Biochemist: An isoleucine on a strand of the target, with both its backbone and its nonpolar side chain within a binder's reach, marks this site. The target is hydrogenase maturation factor HypA from Eubacteriales, and the design is a 64-residue minibinder.

The target sequence is: MHELGLVCQVVKTVDEVMAENNLTELDEIVLQVGEMSDVVPKFLEEAWQATAPTTEYPDAKMTVEVMPALAKCLDCGYEGHVKTFVPDCPICSSGNLKIVSGKQFDIKEIVAK

The starting binder is: SEAIINFFPDGILIIADDGRAFFFSYSGEGHHAHELSPEEIEQLSEEMRAAMLAARRRLRERQQ

In silico complex, binder last:
């Protein structure tokens, strides 16, 4: 499962940060996930539920912030939301877009002690 | 004690529950976060400052 591998990578990063800062208990992980990514938030949450019991932090919760698909049209100057799959400009139908948000998969923050 | 850790492209910002702020630069030579001085706090980007203030508020709320 694609999302399971991503969760494993998140846990690895969190483990490193926790160890380097002498933190031992994790309460929350907040992720930013772009809606143009191939990551499905519900599957990511399910992957976390399956993985959490195997970690040092079985009671930690994972929160997913979905980041909108935003682009700038280089032909007509539109700035705003675009379709997440095969986007084109909603004003002029151009495919000449600069994607400014929607492809992220990042850890935003953790809450720990 | 509790902390909120915020991730940025160039490092991490760590906020302790007493309000102290620490920064670890990915490009620095050290392996440990350093406590930010008042002068360094004034030099934070708008994004980092907003994250610090939000973290301080959240930590105070969680203690009530």
């Amino acid at each position: 499962m694609h999302e399971l591998g991503l969760v494993c990578q998140v846990v690895k990063t969190v483990d490193e940060v926790m160890a380097e800062n002498n933190l031992t208990e994790l309460d929350e992980i907040v992720l930013q996930v772009g809606e143009m990514s191939d990551v499905v938030p519900k599957f990511l949450e399910e992957a976390w539920q399956a993985t959490a019991p195997t970690t040092e932090y079985p009671d930690a919760k994972m929160t997913v912030e979905v980041m909108p698909a935003l682009a700038k049209c280089l032909d007509c100057g539109y700035e705003g939301h675009v379709k997440t799959f095969v986007p084109d400009c909603p004003i002029c139908s151009s495919g000449n877009l600069k994607i400014v948000s929607g492809k992220q998969f990042d850890i935003k923050e953790i809450v720990a002690k | 004690s509790e902390a909120i850790i915020n991730f940025f492209p160039d490092g991490i910002l760590i906020i302790a529950d007493d309000g102290r702020a620490f920064f670890f630069s990915y490009s620095g030579e050290g392996h440990h976060a350093h406590e930010l001085s008042p002068e360094e706090i004034e030099q934070l980007s708008e994004e980092m400052r907003a994250a610090m203030l939000a973290a301080r508020r959240r930590l105070r709320e969680r203690q009530q």

How do they meet?

Structural biologist: All the structures and outcomes here are computed predictions rather than measurements, so real binding may differ. That isoleucine is target Ile110. The binder's first strand runs alongside it, with binder Ala3, Ile5 and Phe7 making backbone hydrogen bonds to target Ala112, Ile110 and Lys108, respectively. From the binder's second helix, Arg58 forms salt bridges with target Glu28 and Glu109, and Arg62 with target Asp27. Each candidate is compared with the best design so far, the reference.

Biochemist: What happens to binding when the binder carries p.Ala3Val?

Structural biologist: Binding is predicted to improve. Alanine offers only its backbone hydrogen bond to target Ala112. Valine keeps that bond and adds side-chain contact with target Leu23 and Ala112, probably covering nonpolar surface that a methyl group cannot reach. This candidate becomes the reference.

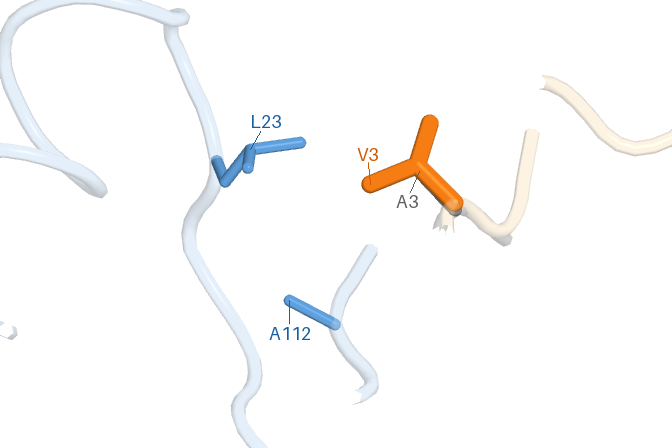
The p.Ala3Val change, with the old side chain in gray, the new one in orange, and target Leu23 and Ala112 in blue. These views use one predicted model apiece and draw its polar contacts as dashes; the text counts only contacts that most of the models share.

Biochemist: I'm worried p.Phe7Tyr might wreck binding. Should I be?

Structural biologist: Yes, binding is predicted to worsen greatly. Phenylalanine lies against target Val17 and the stretch from Ile107 to Ile110. Tyrosine retains only Ile107 and Lys108, and binder Val3 loses its packing against target Ala112. The added hydroxyl may be hard to accommodate in these largely nonpolar surroundings.

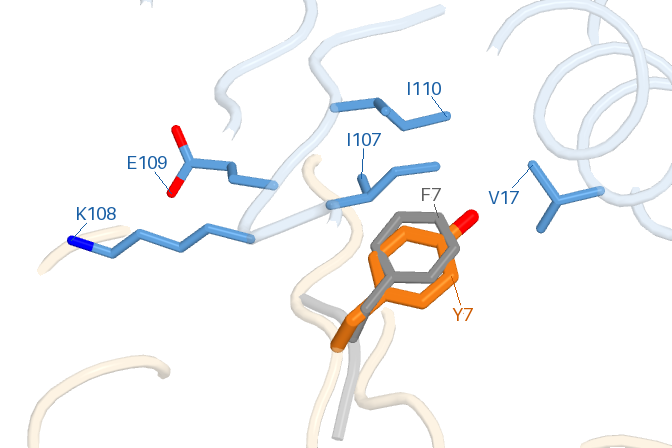
The p.Phe7Tyr change beside target Val17 and Ile107 through Ile110.

Biochemist: Does p.Val3Ile/p.Ile5Ala gain or lose affinity against the reference?

Structural biologist: It loses a great deal of predicted affinity. Isoleucine at binder position 3 makes the same contacts as valine. Alanine at position 5 still touches target Ile110 but no longer reaches Val17. It may leave too much space unfilled, although the two changes are not separated.

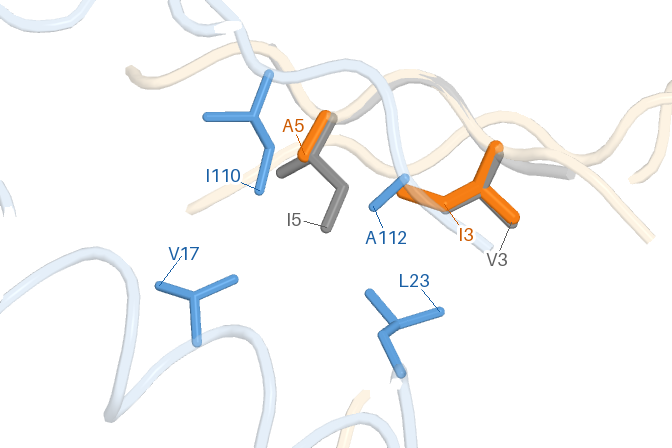
The p.Val3Ile/p.Ile5Ala changes with target Val17, Leu23, Ile110 and Ala112.

Biochemist: How does p.Ile5Thr compare with the reference?

Structural biologist: It probably underperforms by a wide margin. Threonine keeps the backbone bond and packing with target Ile110 but loses Val17, and binder Phe7 stops packing against target Lys108. Binder Ile12 and Ile14 pick up target Val17 and Asn21, without rescuing it. I infer that a hydroxyl is costly beside Ile110.

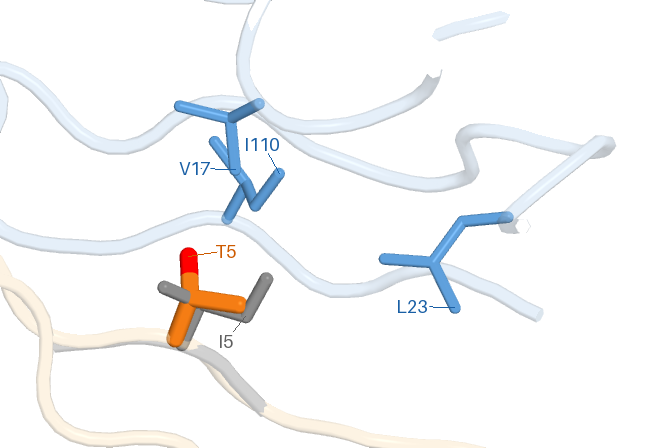
The p.Ile5Thr change with target Val17, Leu23 and Ile110.

Biochemist: Tell me whether p.Phe7Glu affects binding.

Structural biologist: It seems to: predicted binding weakens sharply. The binder has no reliable placement on the target, so there are no new contacts to interpret. Putting a carboxylate where the ring met target Val17, Ile107 and Ile110 plausibly trades hydrophobic packing for an unfavorably buried charge.

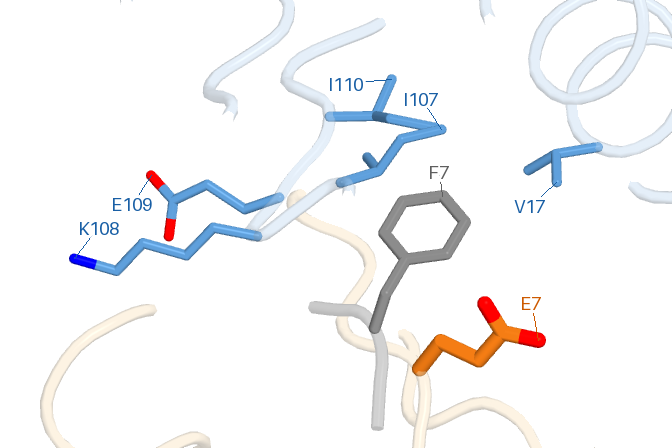
The p.Phe7Glu change with target Val17 and Ile107 through Ile110.

Biochemist: What happens with p.Ile5Thr/p.Phe7Leu?

Structural biologist: Binding is expected to deteriorate severely, and again the complex cannot be modelled with confidence. Both original side chains touch target Val17 and Ile110. Threonine is already damaging alone, so this says little about leucine.

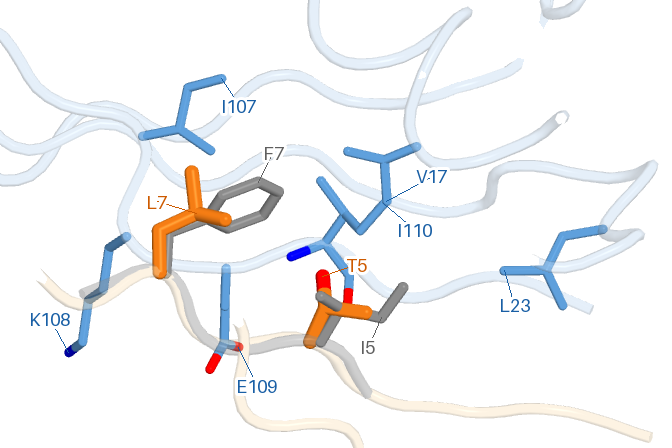
The p.Ile5Thr/p.Phe7Leu candidate overlaid on the reference pose, with target Val17, Leu23 and Ile107 through Ile110.

Biochemist: Should I worry about p.Ile5Phe/p.Asn6Lys?

Structural biologist: Yes, binding is predicted to be far worse. The new ring keeps isoleucine's partners and adds target Asn21 and Leu23. Lysine forms a salt bridge with target Glu109, which asparagine only grazes. However, binder Val3 loses its packing against target Ala112. The ring may be too bulky for the strands to sit well together, but the contacts alone don't explain so large a loss.

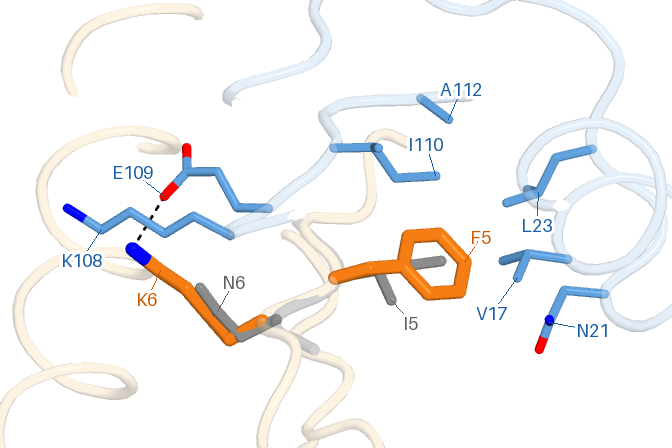
The p.Ile5Phe/p.Asn6Lys changes with target residues including Val17, Asn21, Leu23, Glu109 and Ile110.

Biochemist: Does p.Phe7Met gain or lose affinity?

Structural biologist: It is expected to lose heavily. Methionine keeps contact with target Val17 and Ile107 and the backbone bond to Lys108, but gives up packing along Lys108 to Ile110. Binder Val3's side chain also slips off target Ala112. Being hydrophobic appears insufficient here; the ring's broad, flat shape probably matters.

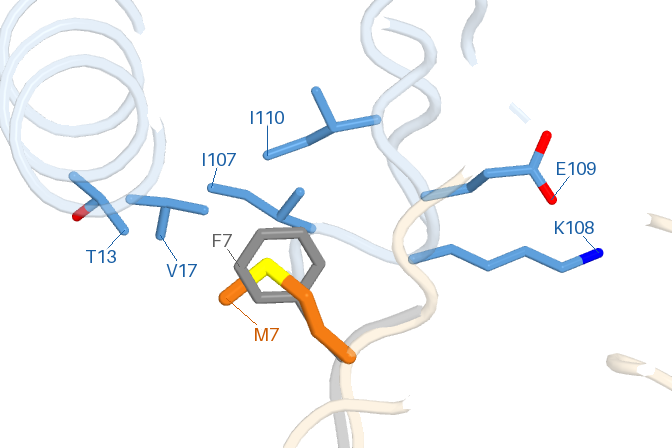
The p.Phe7Met change with target Thr13, Val17 and Ile107 through Ile110.

Biochemist: Evaluate p.Ile4Thr/p.Asn6Leu against the reference.

Structural biologist: It probably underperforms. Leucine makes fuller contact with target Glu109 than asparagine does, while threonine keeps Glu109 but loses target Val111. Binder Val3's packing against target Ala112 disappears, as does binder Arg58's salt bridge to target Glu28. Those losses may outweigh the gain, though neither change can be blamed alone.

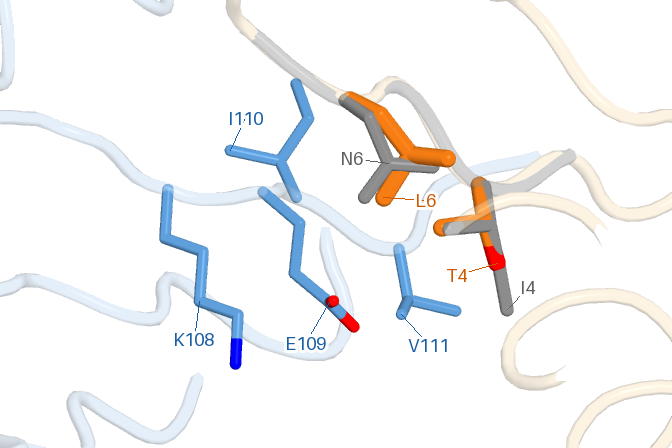
The p.Ile4Thr/p.Asn6Leu changes with target Lys108 through Val111.

Biochemist: Does p.Ile14Asn, in the binder's second strand, affect binding?

Structural biologist: It seems to: modelled binding weakens. Isoleucine only brushes target Asn21, whereas asparagine hydrogen-bonds to it. That bond may not repay the cost of pulling two amides away from water, or isoleucine may help support the binder's own fold.

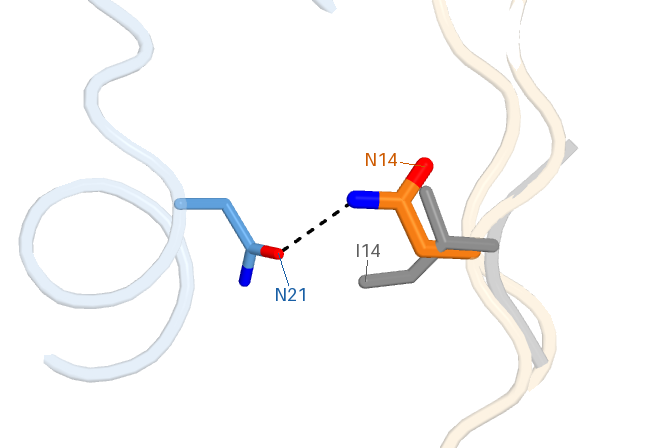
The p.Ile14Asn change beside target Asn21.

Biochemist: What happens when the binder carries p.Ile5Val/p.Asn6Phe?

Structural biologist: Binding is predicted to improve. Valine gives up target Val17 but keeps the backbone bond and packing with Ile110. Phenylalanine rests against target Glu109, which asparagine hardly reaches. Binder Ile14 now meets target Asn21, and binder His32 hydrogen-bonds to the backbone of target Glu20. Meanwhile, binder Ile4 and Phe7 lose their packing against target Val111 and Lys108, respectively.

Neither change is isolated, but losing the Val17 contact is evidently tolerable here. Valine resembles threonine in shape, which suggests that threonine's problem is polarity. Both changes join Val3 in the new reference.

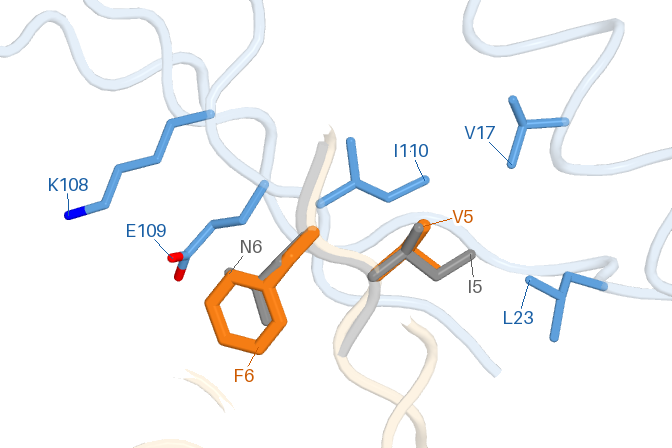
The p.Ile5Val/p.Asn6Phe changes with target Val17, Leu23 and Lys108 through Ile110.

Biochemist: I'm worried about p.His31Asn/p.His32Lys, in a binder loop. Should I be?

Structural biologist: No, predicted binding stays about level. Asparagine turns a glancing contact with target Glu20 into a closer one, while lysine loses histidine's hydrogen bond to that residue's backbone. The effects may cancel, or both may be small. The reference keeps its histidines.

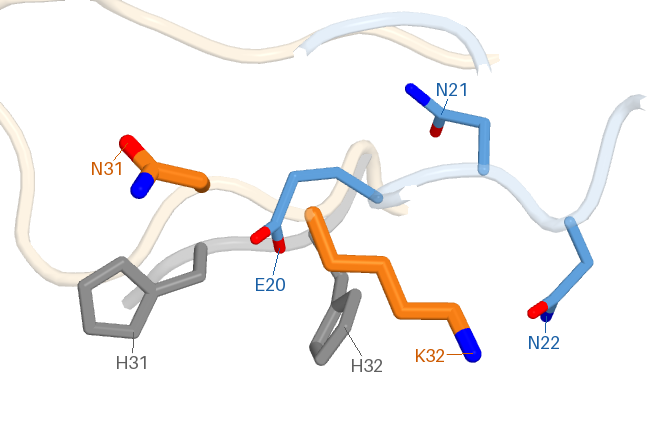
The p.His31Asn/p.His32Lys changes with target Glu20, Asn21 and Asn22.

Biochemist: Does p.Glu29Pro gain or lose affinity?

Structural biologist: Neither; computed affinity is essentially conserved. This binder loop position has no lasting contact with the target as either residue. The loop seems to tolerate proline's restricted backbone, but the change is not carried forward.

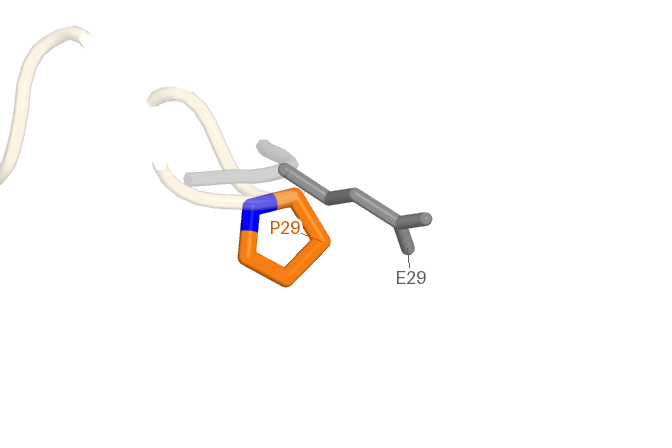
The p.Glu29Pro change, with no target residue close enough to draw.

Biochemist: How does p.Val5His fare against the reference?

Structural biologist: It probably falls far short. Valine fits against target Ile110, whereas histidine leaves the binder's placement uncertain. A larger, polar ring plausibly suits this spot poorly, consistent with a preference for a medium-sized aliphatic side chain.

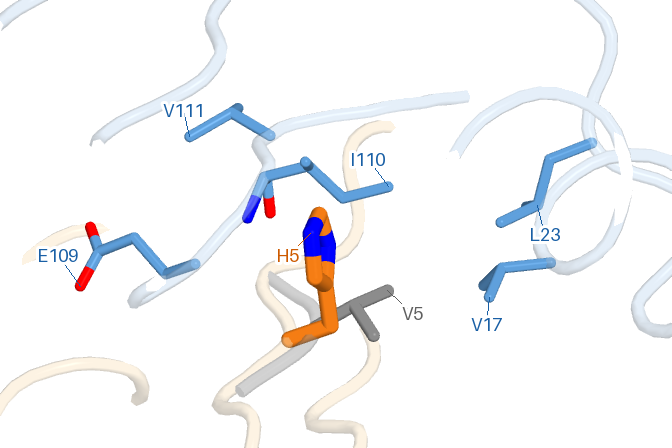
The p.Val5His candidate overlaid on the reference pose, with target Val17, Leu23 and Glu109 through Val111.

Biochemist: Tell me whether p.Phe24Thr affects binding.

Structural biologist: It doesn't appear to in the prediction. The position lies in the binder's third strand, and neither residue consistently touches the target, which may explain why removing a whole ring matters so little. The reference stands.

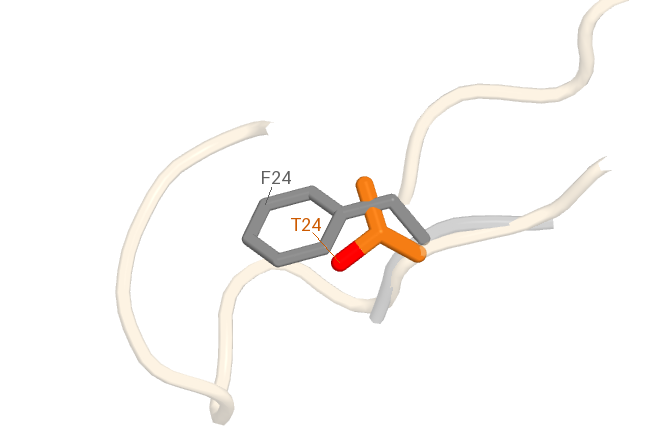
The p.Phe24Thr change, with no target residue near enough to show.

Biochemist: What happens to binding with p.Ile4Arg/p.Phe7Leu?

Structural biologist: It is expected to deteriorate greatly. Arginine replaces isoleucine's packing against target Glu109 with a salt bridge and also reaches Val111. Leucine, however, retains only target Ile107, losing Val17, Glu109, Ile110 and the backbone bond to Lys108. Binder Glu2 and Val3 lose packing against target Lys113 and Ala112, and binder His32 loses its bond to target Glu20. Given the other replacements of Phe7, I suspect the missing ring, though arginine could contribute.

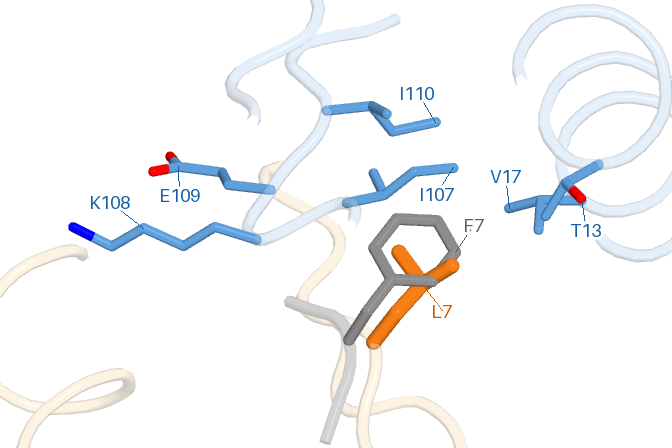
The p.Phe7Leu change with target Thr13, Val17 and Ile107 through Ile110.

Biochemist: Should I worry that p.Glu46Pro might wreck binding?

Structural biologist: No, it is predicted to leave binding much as it is. Neither residue makes a persistent target contact from this position in the binder's second helix. Proline can disrupt helices, but no cost is apparent here. The change is not retained.

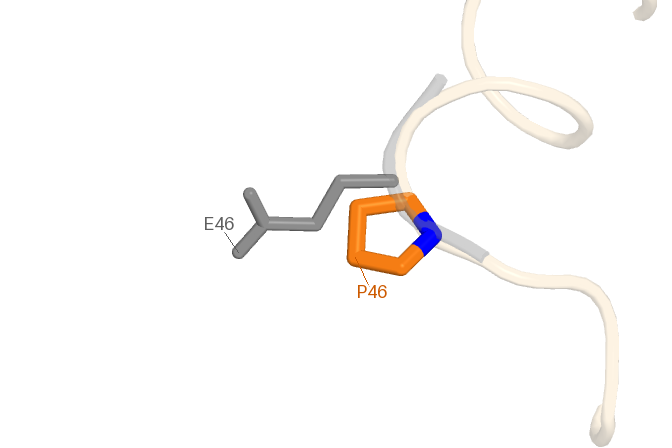
The p.Glu46Pro change, with no target residue within drawing range.

Biochemist: Does p.Ser1Gln/p.Val3Ala gain or lose affinity?

Structural biologist: It loses predicted affinity. At the binder's tip, glutamine, like serine, only skims target Ala112 and Lys113. Alanine keeps the backbone bond but loses packing against target Leu23 and Ala112, and binder Phe7's renewed packing against target Lys108 does not compensate. Since p.Ala3Val helps on its own, reversing it is the likely cause.

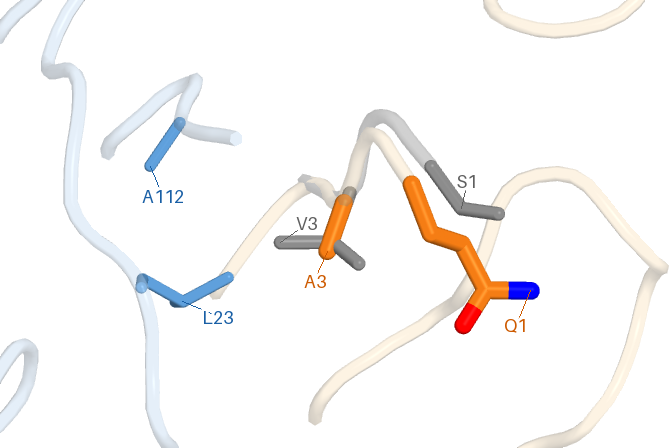
The p.Ser1Gln/p.Val3Ala changes with target Leu23 and Ala112.

Biochemist: Which design comes out best overall?

Structural biologist: The one carrying p.Ala3Val/p.Ile5Val/p.Asn6Phe. It is predicted to bind far better than the starting design, and its interface is modelled with confidence.

Its sequence is: SEVIVFFFPDGILIIADDGRAFFFSYSGEGHHAHELSPEEIEQLSEEMRAAMLAARRRLRERQQ

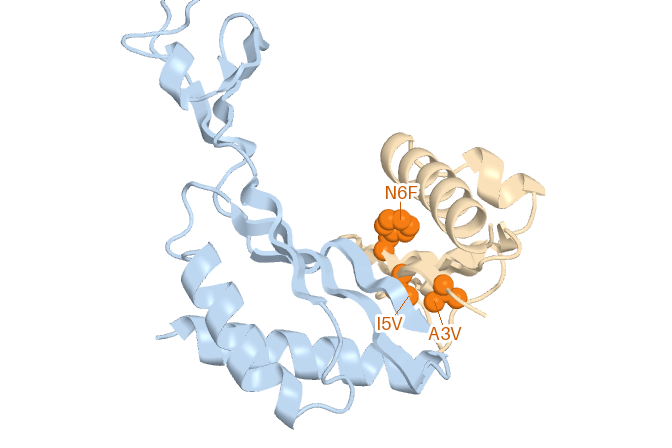
The final complex, with the target in pale blue, the binder in pale orange, and side chains that differ from the start as orange spheres.

Biochemist: So what does this target want from a binder?

Structural biologist: The predictions favor a strand that pairs with the backbone of target Lys108, Ile110 and Ala112 and carries well-fitted nonpolar side chains. At binder position 3, they prefer valine to alanine, apparently to reach target Leu23. At position 5, they favor valine or isoleucine against target Ile110. At position 7, they favor phenylalanine, spanning target Val17, Ile107, Glu109 and Ile110; every candidate that replaces it fares far worse.

On the strand's other face, the favored design sets Ile4 and Phe6 against target Glu109, though their separate contributions are unresolved. Binder Ile12 and Ile14 meet the target helix at Val17 and Asn21. Binder Arg58 and Arg62 complement target Glu28, Glu109 and Asp27, but no candidate varies them.

The predictions argue against polar side chains at binder positions 5, 7 and 14 and, less certainly, against very small or bulky ones at position 5. The changes away from the interface make little difference, and an extra hydrogen bond or salt bridge does not appear to make up for a poorer nonpolar fit.